# Editing a nanobody against a bacterial cofactor biosynthesis protein

The target is a bacterial protein containing a dinitrogenase iron-molybdenum cofactor biosynthesis domain, and the sequence here may represent only that domain. The binding site spans β-strands, a helix and neighboring loops, mixing charged and hydrophobic side chains.

Target sequence: MRIAVVSSDKKVVNERFGTAKRFLIYEQTGNGLQFVGERASEPLIVEFFDRDMCEWIADIIQDCQKVYMTTICKAAERAIASRGITPVIYQGPIDQITL

Starting nanobody: QVQLQESGGGLVQAGGSLRLSCTASGRILSIRAMGWFRQAPGKEREFVATVFLIDGSTDYADSVKGRFTISRDNAKNTVYLQMNSLKPEDTAVYYCAATHGIEGREPRQYQYWGQGTQVTVSS

Computed backbone of the complex, before any changes:
């Protein structure tokens, strides 16, 4: 299982889905979550709008089963749901995430 | 989604050169790096080279450094691998890969993969 986490410091889930500049990617192992890498979620164009942005961001994490954030808006929730990604509202340490 | 198409593989004699190409299409605006991996029979897929698309910086496996050059043509959404001074040990299927991530040495860091192109270096 692969998950995406929205975090500013690699220690806690502390950011909203819609304002995240990056996703941290973890894989579940027998020893817990293993860090895979970081993906940039900042838009490349200055004038980035609404549904296209949500679809673009959802593509960045399309290989993840779950994404952890403090909040998520309805449009983004629909975009990730269409890719089979489950949003998990969470605020707290990354190392205490249970799958 | 993102589709990757490799070309340029073939049979070449040791000491020769070959140029691989990989063209990206689809929803490519969020791709941050493209790279090449290779897999010889009975071996795991191994890192060859990566180019990072924002700043153009490159990274190479030690085994190919000085012989292989990765480059890109942004107008064509194409990445090239120039392979010089080829050795029989370079024989493998070469895979193009693309990632949304800012790291590029490990296969699990890449979300999109080409079908592979065979490179065979005869002695």
């Amino acid at each position: 299982m692969r998950i995406a986490v929205v975090s500013s410091d690699k220690k806690v889930v502390n950011e909203r889905f819609g304002t995240a500049k990056r996703f941290l990617i973890y894989e579940q192992t027998g020893n817990g979550l293993q860090f895979v890498g970081e993906r940039a979620s900042e838009p490349l164009i200055v004038e980035f709008f609404d549904r296209d942005m949500c679809e673009w961001i959802a593509d960045i994490i399309q290989d993840c089963q779950k994404v952890y954030m403090t909040t998520i808006c309805k449009a983004a929730e629909r975009a990730i749901a269409s890719r089979g990604i489950t949003p998990v509202i969470y605020q707290g340490p990354i190392d205490q995430i249970t799958l | 989604q993102v589709q990757l198409q490799e070309s340029g593989g073939g049979l070449v004699q040791a000491g020769g050169s070959l140029r691989l190409s990989c063209t990206a299409s689809g929803r490519i605006l969020s791709i941050r790096a493209m790279g090449w991996f290779r897999q010889a029979p009975g071996k795991e897929r191994e890192f060859v080279a990566t180019v990072f698309l924002i700043d153009g910086s490159t990274d190479y496996a030690d085994s190919v450094k000085g012989r292989f050059t990765i480059s890109r043509d942004n107008a064509k959404n194409t990445v090239y691998l120039q392979m010089n001074s080829l050795k029989p040990e370079d024989t493998a299927v070469y895979y193009c890969a693309a990632t949304h991530g800012i790291e590029g040495r490990e296969p699990r860091q890449y979300q999109y993969w080409g079908q592979g192109t065979q490179v065979t270096v005869s002695s």

All structures and binding outcomes here are computed predictions rather than laboratory measurements. Numbering is sequential along each chain, not an antibody scheme.

Initially, the nanobody's CDR3 runs along target residues Q34 to R39, while CDR1 meets the helix bearing W56, D59 and I60. Each design edits the incumbent, the best nanobody so far, and is compared with it.

## Design 1: H100F + R108G

Both edits fall in CDR3. H100 rests against target R39 and I60. R108 forms a salt bridge with target E27, hydrogen-bonds to R2, Q34 and the F35 backbone, and touches V36.

The pair ranks far worse and is dropped. No reliable bound arrangement emerges. Stripping away the arginine's polar network is a plausible cause, but the histidine edit may also contribute.

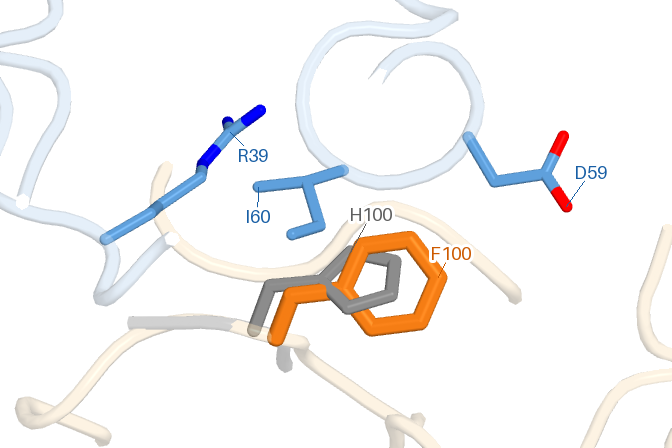
H100F beside target R39, D59 and I60, with the old side chain gray, the new one orange and target residues blue. Only one of the repeated predictions is pictured each time, with dashes for its possible hydrogen bonds; the text counts only contacts that most of the models share.

## Design 2: R32H

R32 in CDR1 only grazes target A40, E42 and L44.

The ranking is essentially unchanged, so the incumbent stays. Histidine settles against target A40, suggesting that the arginine's length and charge add little at this stage.

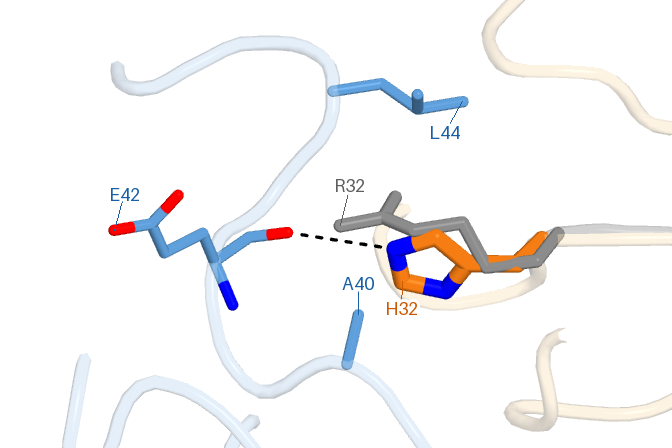
R32H with target A40, E42 and L44.

## Design 3: G101L + Y112L

In CDR3, G101 lies at the edge of contact with target E38 and R39, and Y112 leans on target Q62.

These edits are predicted to destabilize the complex severely and are discarded. The nanobody can no longer be placed with confidence. Leucine may crowd the strand or restrict a backbone shape that glycine permits, though losing the tyrosine could matter too.

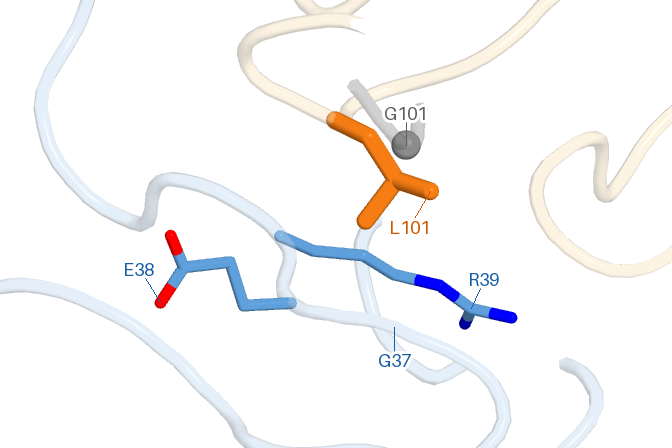
G101L with target G37, E38 and R39.

## Design 4: S30P + H100Q

S30 in CDR1 touches target W56 and I60, while H100 in CDR3 meets R39 and the same I60.

This design ranks far below the incumbent and is set aside. Its binding geometry is uncertain. Proline constrains the backbone and glutamine lacks histidine's flat ring, so either could disturb the fit around target I60.

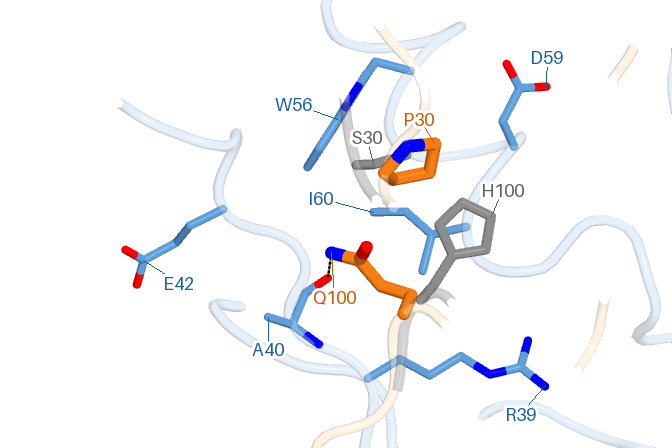
H100Q and S30P with target R39, A40, E42, W56, D59 and I60.

## Design 5: I54S + Q109M

I54 in CDR2 has no consistent target contact. Q109 in CDR3 touches target V36 and hydrogen-bonds to its backbone.

Predicted binding hardly moves, and neither edit is kept. S54 remains unengaged, while methionine gives up the hydrogen bond and spreads across target I25 and V36 to R39. Binder Q111 gains hydrogen bonds to target D59, I60 and D63, but binder E103 and R108 each lose a strand contact. The gains and losses apparently cancel.

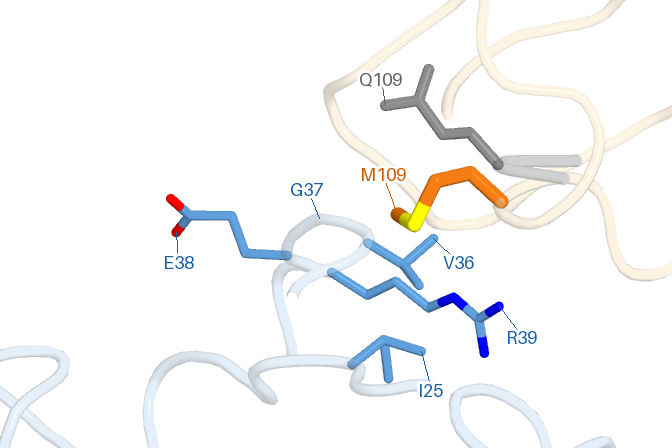
Q109M with target I25, V36, G37, E38 and R39.

## Design 6: H100F + G101A

These CDR3 neighbors sit by the target strand, H100 against R39 and I60, and G101 loosely near E38 and R39.

The combination is predicted to impair binding greatly and is rejected. No dependable complex is modelled. Phenylalanine keeps a ring but loses its polar nitrogens, and alanine adds a methyl group where space may be tight. Their effects cannot be separated.

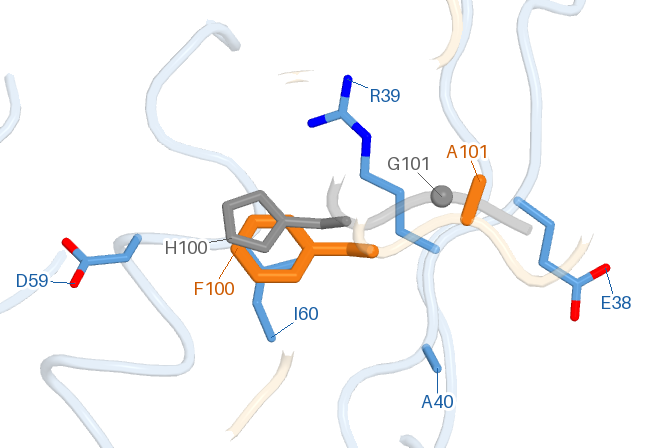
H100F and G101A with target E38, R39, A40, D59 and I60.

## Design 7: S30A

The small, polar S30 of CDR1 lies against target W56 and I60.

Alanine is predicted to stabilize the complex, and this design becomes the incumbent. The contact partners stay the same. A methyl group probably suits these hydrophobic neighbors better than a hydroxyl with no target hydrogen bond.

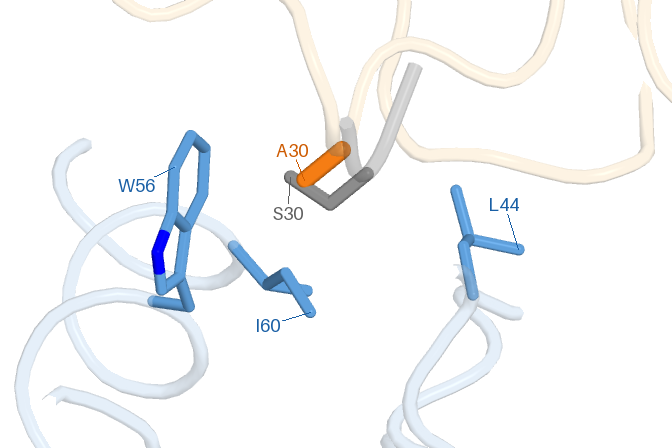
S30A with target L44, W56 and I60.

## Design 8: R27Q + L29M

In CDR1, R27 forms a salt bridge with target D59 but also approaches the positively charged R83. L29 nestles against target F48 and W56.

The result ranks worse, leaving the incumbent in place. Glutamine only brushes target D59, and methionine leaves the aromatic pair for a faint contact with L44. Both positions seem to surrender useful interactions without replacing them.

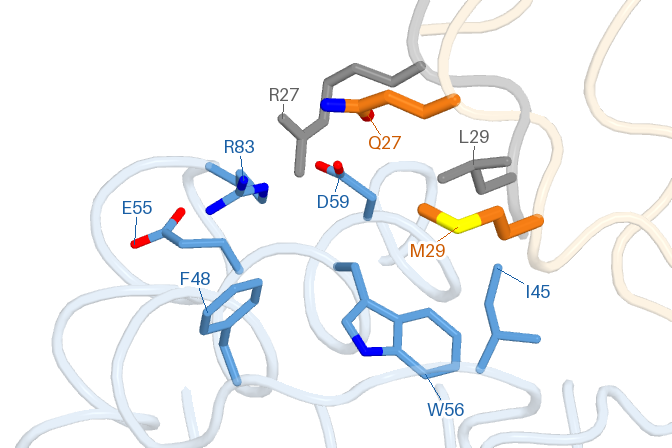
R27Q and L29M with target I45, F48, E55, W56, D59 and R83.

## Design 9: I31W + Q109V

I31 in CDR1 makes no lasting target contact. Q109 in CDR3 meets target V36 and hydrogen-bonds to its backbone.

Together the edits are predicted to impair binding, so neither advances. Tryptophan finds no steady partner, and valine touches target V36 without the hydrogen bond. Binder R32 and Q111 gain contacts, but binder R27, A30 and E103 lose some, which hints at a less favorable seating of both loops.

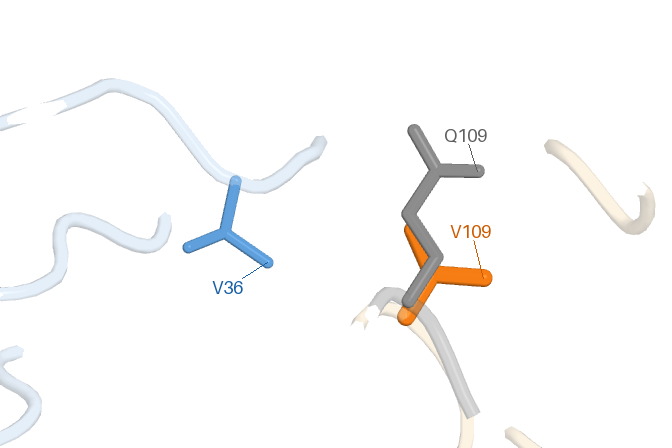
Q109V with target V36.

## Design 10: G101D + I102T

In CDR3, G101 skims target E38 and R39. I102 lies against E38, and their backbones share a hydrogen bond.

This design ranks far worse and is not retained. The prediction cannot settle on a bound position. Aspartate may be too large or be repelled by target E38, while threonine offers less hydrophobic surface than isoleucine.

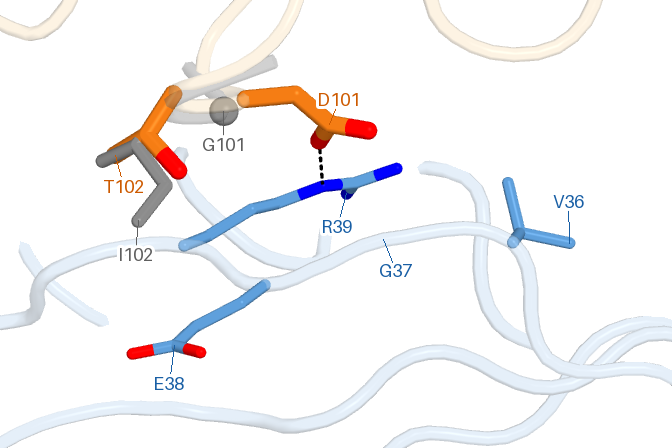
G101D and I102T with target V36, G37, E38 and R39.

## Design 11: R27Y

This edit replaces only the CDR1 arginine that pairs with target D59 near R83.

It is predicted to destabilize the complex, and R27 stays. Tyrosine touches and hydrogen-bonds to target R51, but the salt bridge disappears and binder A30 loses target I60. In this setting, the new contact seems insufficient compensation.

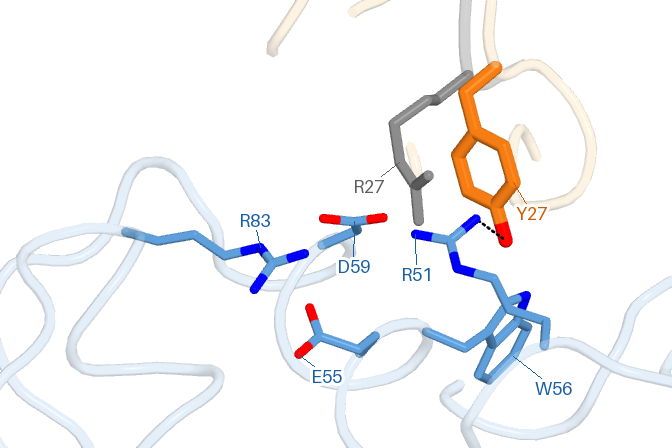
R27Y with target R51, E55, W56, D59 and R83.

## Design 12: I54R

In the current incumbent, I54 of CDR2 rests on target L44.

Arginine is predicted to improve binding and joins S30A in the new incumbent. It makes only a glancing contact with target L44, so the contacts do not explain the gain.

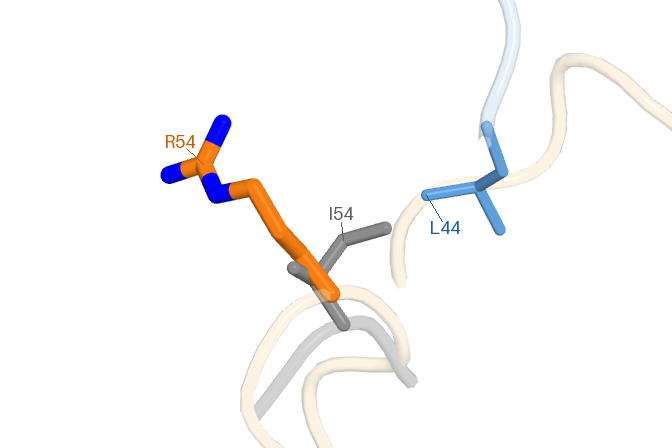
I54R with target L44.

## Design 13: R27Y + L29S

In CDR1, R27 still forms its salt bridge with target D59, and L29 now lies against target V46 and W56.

The pair ranks better, and both edits are carried forward. Tyrosine lies along target D50 and R51. Serine touches target F48 and hydrogen-bonds to W56 and D50, with both side chain and backbone of D50 involved. The backbone of binder I28 also bonds to D50.

A small polar residue at 29 plausibly lets CDR1 draw close to this target loop. R27Y alone ranked worse on an earlier incumbent, so its value appears to depend on context. L29S is not tested alone.

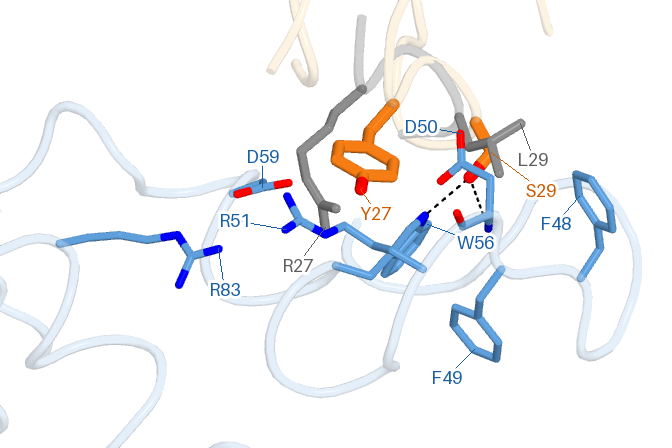
L29S and R27Y with target F48, F49, D50, R51, W56, D59 and R83.

## Design 14: S29Y

S29 in CDR1 sits against target F48 and hydrogen-bonds to D50 and W56.

Tyrosine here is predicted to impair binding sharply, so serine remains. The ring reaches target F49, but the serine's hydrogen bonds vanish, binder Y27 and I28 lose D50, and binder A30 loses I60. New bonds from binder Q1 and Y112 to target Q62 do not compensate. The bulk probably forces the loops apart.

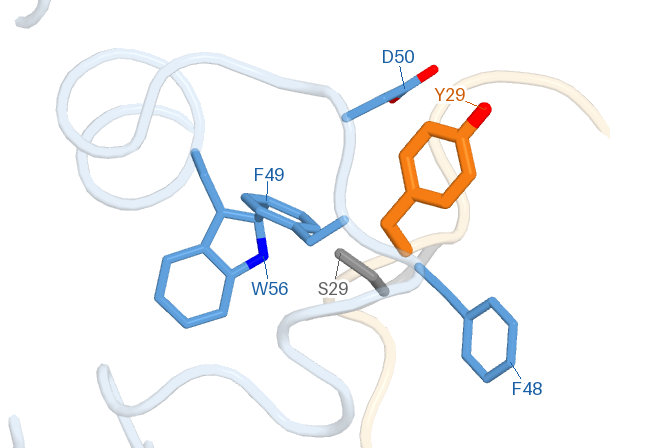
S29Y with target F48, F49, D50 and W56.

## Design 15: Y27H

The CDR1 tyrosine at 27 lies across target D50 and R51.

Histidine ranks far worse and is discarded. It makes only slight contact with target D59, and binder I28 and S29 lose hydrogen bonds to D50. The smaller ring seems unable to hold CDR1 against the target loop.

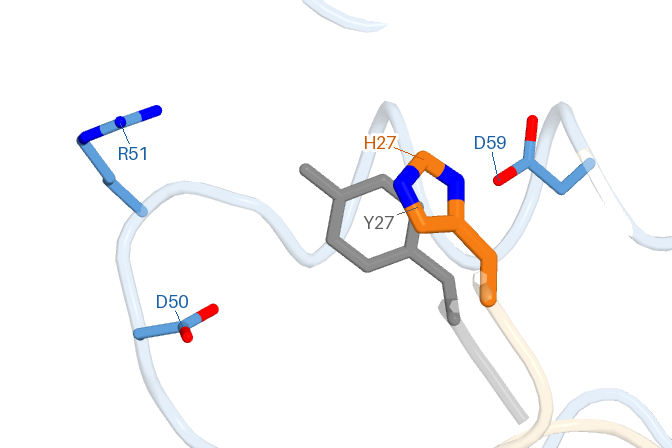
Y27H with target D50, R51 and D59.

## Design 16: Y27T

Threonine replaces the same tyrosine beside target D50 and R51, keeping a hydroxyl but no ring.

The edit is predicted to destabilize the complex greatly, and Y27 is retained. Threonine merely grazes target R51 and D59. The backbones of binder I28 and S29 lose D50, and S29 leaves F48. Tyrosine's reach and broad face likely support its neighbors' contacts.

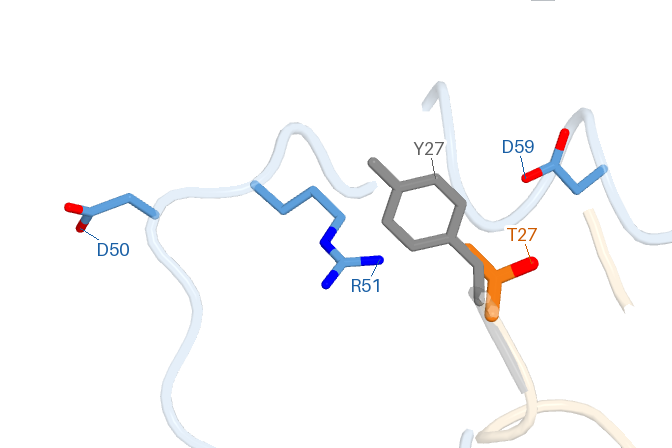
Y27T with target D50, R51 and D59.

## Design 17: R54K + R108F

R54 in CDR2 now rests against target L44. R108 in CDR3 forms a salt bridge with target E27, hydrogen-bonds to R2 and Q34, and touches V36.

This pair falls far down the ranking and is dropped. No trustworthy binding arrangement is found. Lysine preserves the charge at 54, whereas phenylalanine cannot form a salt bridge, making 108 the likelier, though unproven, culprit.

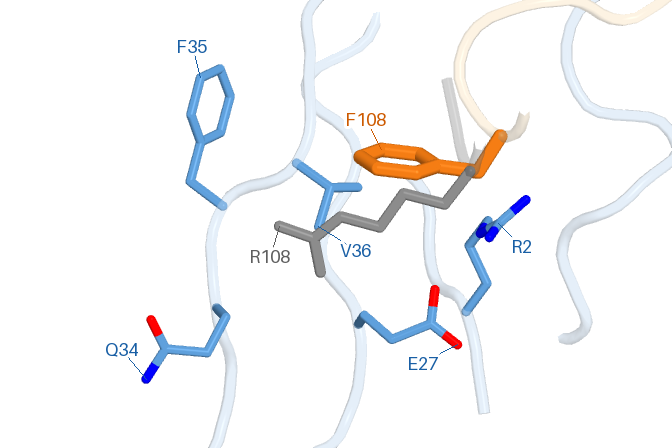
R108F with target R2, E27, Q34, F35 and V36.

## Design 18: Y112M

Y112 in CDR3 now has only marginal contact with target D59 and Q62.

Methionine is predicted to impair binding severely, and the incumbent stands. M112 has no consistent target partner. Binder S29 gains a backbone hydrogen bond to target L44 but loses F48, and the I28 and S29 backbones lose D50. The tyrosine may help position the nanobody's loops, since its own contacts hardly explain so large a change.

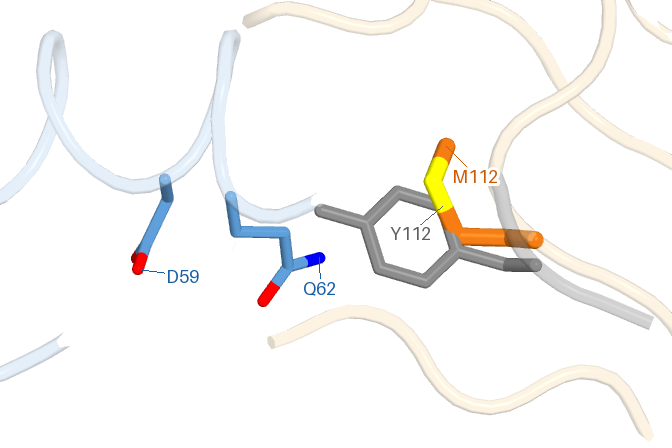
Y112M with target D59 and Q62.

## The best design

Design 13 is the overall best, carrying R27Y + L29S + S30A + I54R. It ranks far better than the starting nanobody, and its interface is predicted with confidence.

Final nanobody: QVQLQESGGGLVQAGGSLRLSCTASGYISAIRAMGWFRQAPGKEREFVATVFLRDGSTDYADSVKGRFTISRDNAKNTVYLQMNSLKPEDTAVYYCAATHGIEGREPRQYQYWGQGTQVTVSS

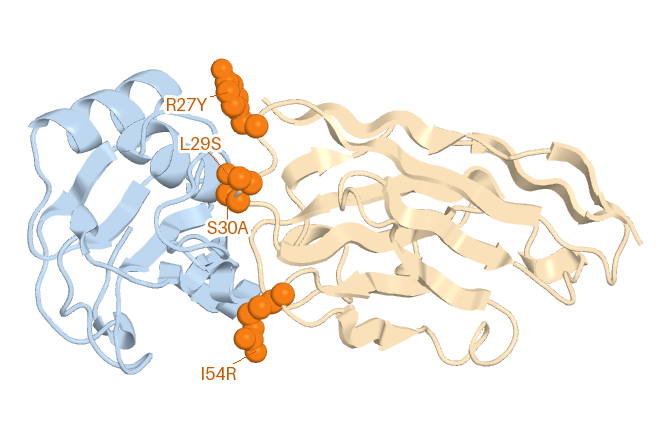
The whole final complex, with the target pale blue, the binder pale orange and side chains that differ from the start as orange spheres.

## What this target wants from a binder

In CDR1, the predictions favor tyrosine at 27 paired with a small polar serine at 29, engaging the target loop at D50 and R51 and supporting hydrogen bonds to D50 and W56. Alanine at 30 suits the hydrophobic target W56 and I60. With this arrangement in place, avoid histidine or threonine at 27 and a bulky ring at 29.

In CDR3, they favor keeping the contacts along the target strand: H100 by R39 and I60, an unobtrusive glycine at 101, I102 and E103 bonded to the E38 backbone, and a positive R108 opposite E27. Every design altering 100, 101, 102 or 108 ranks far worse, although each carries two edits, leaving individual contributions uncertain.

The predictions also favor arginine at binder position 54 and tyrosine at 112, for reasons their direct contacts leave unclear. Binder positions 32 and 109 look more forgiving in the starting nanobody, but added hydrophobic contact at 109 brings no predicted gain in the design that makes it.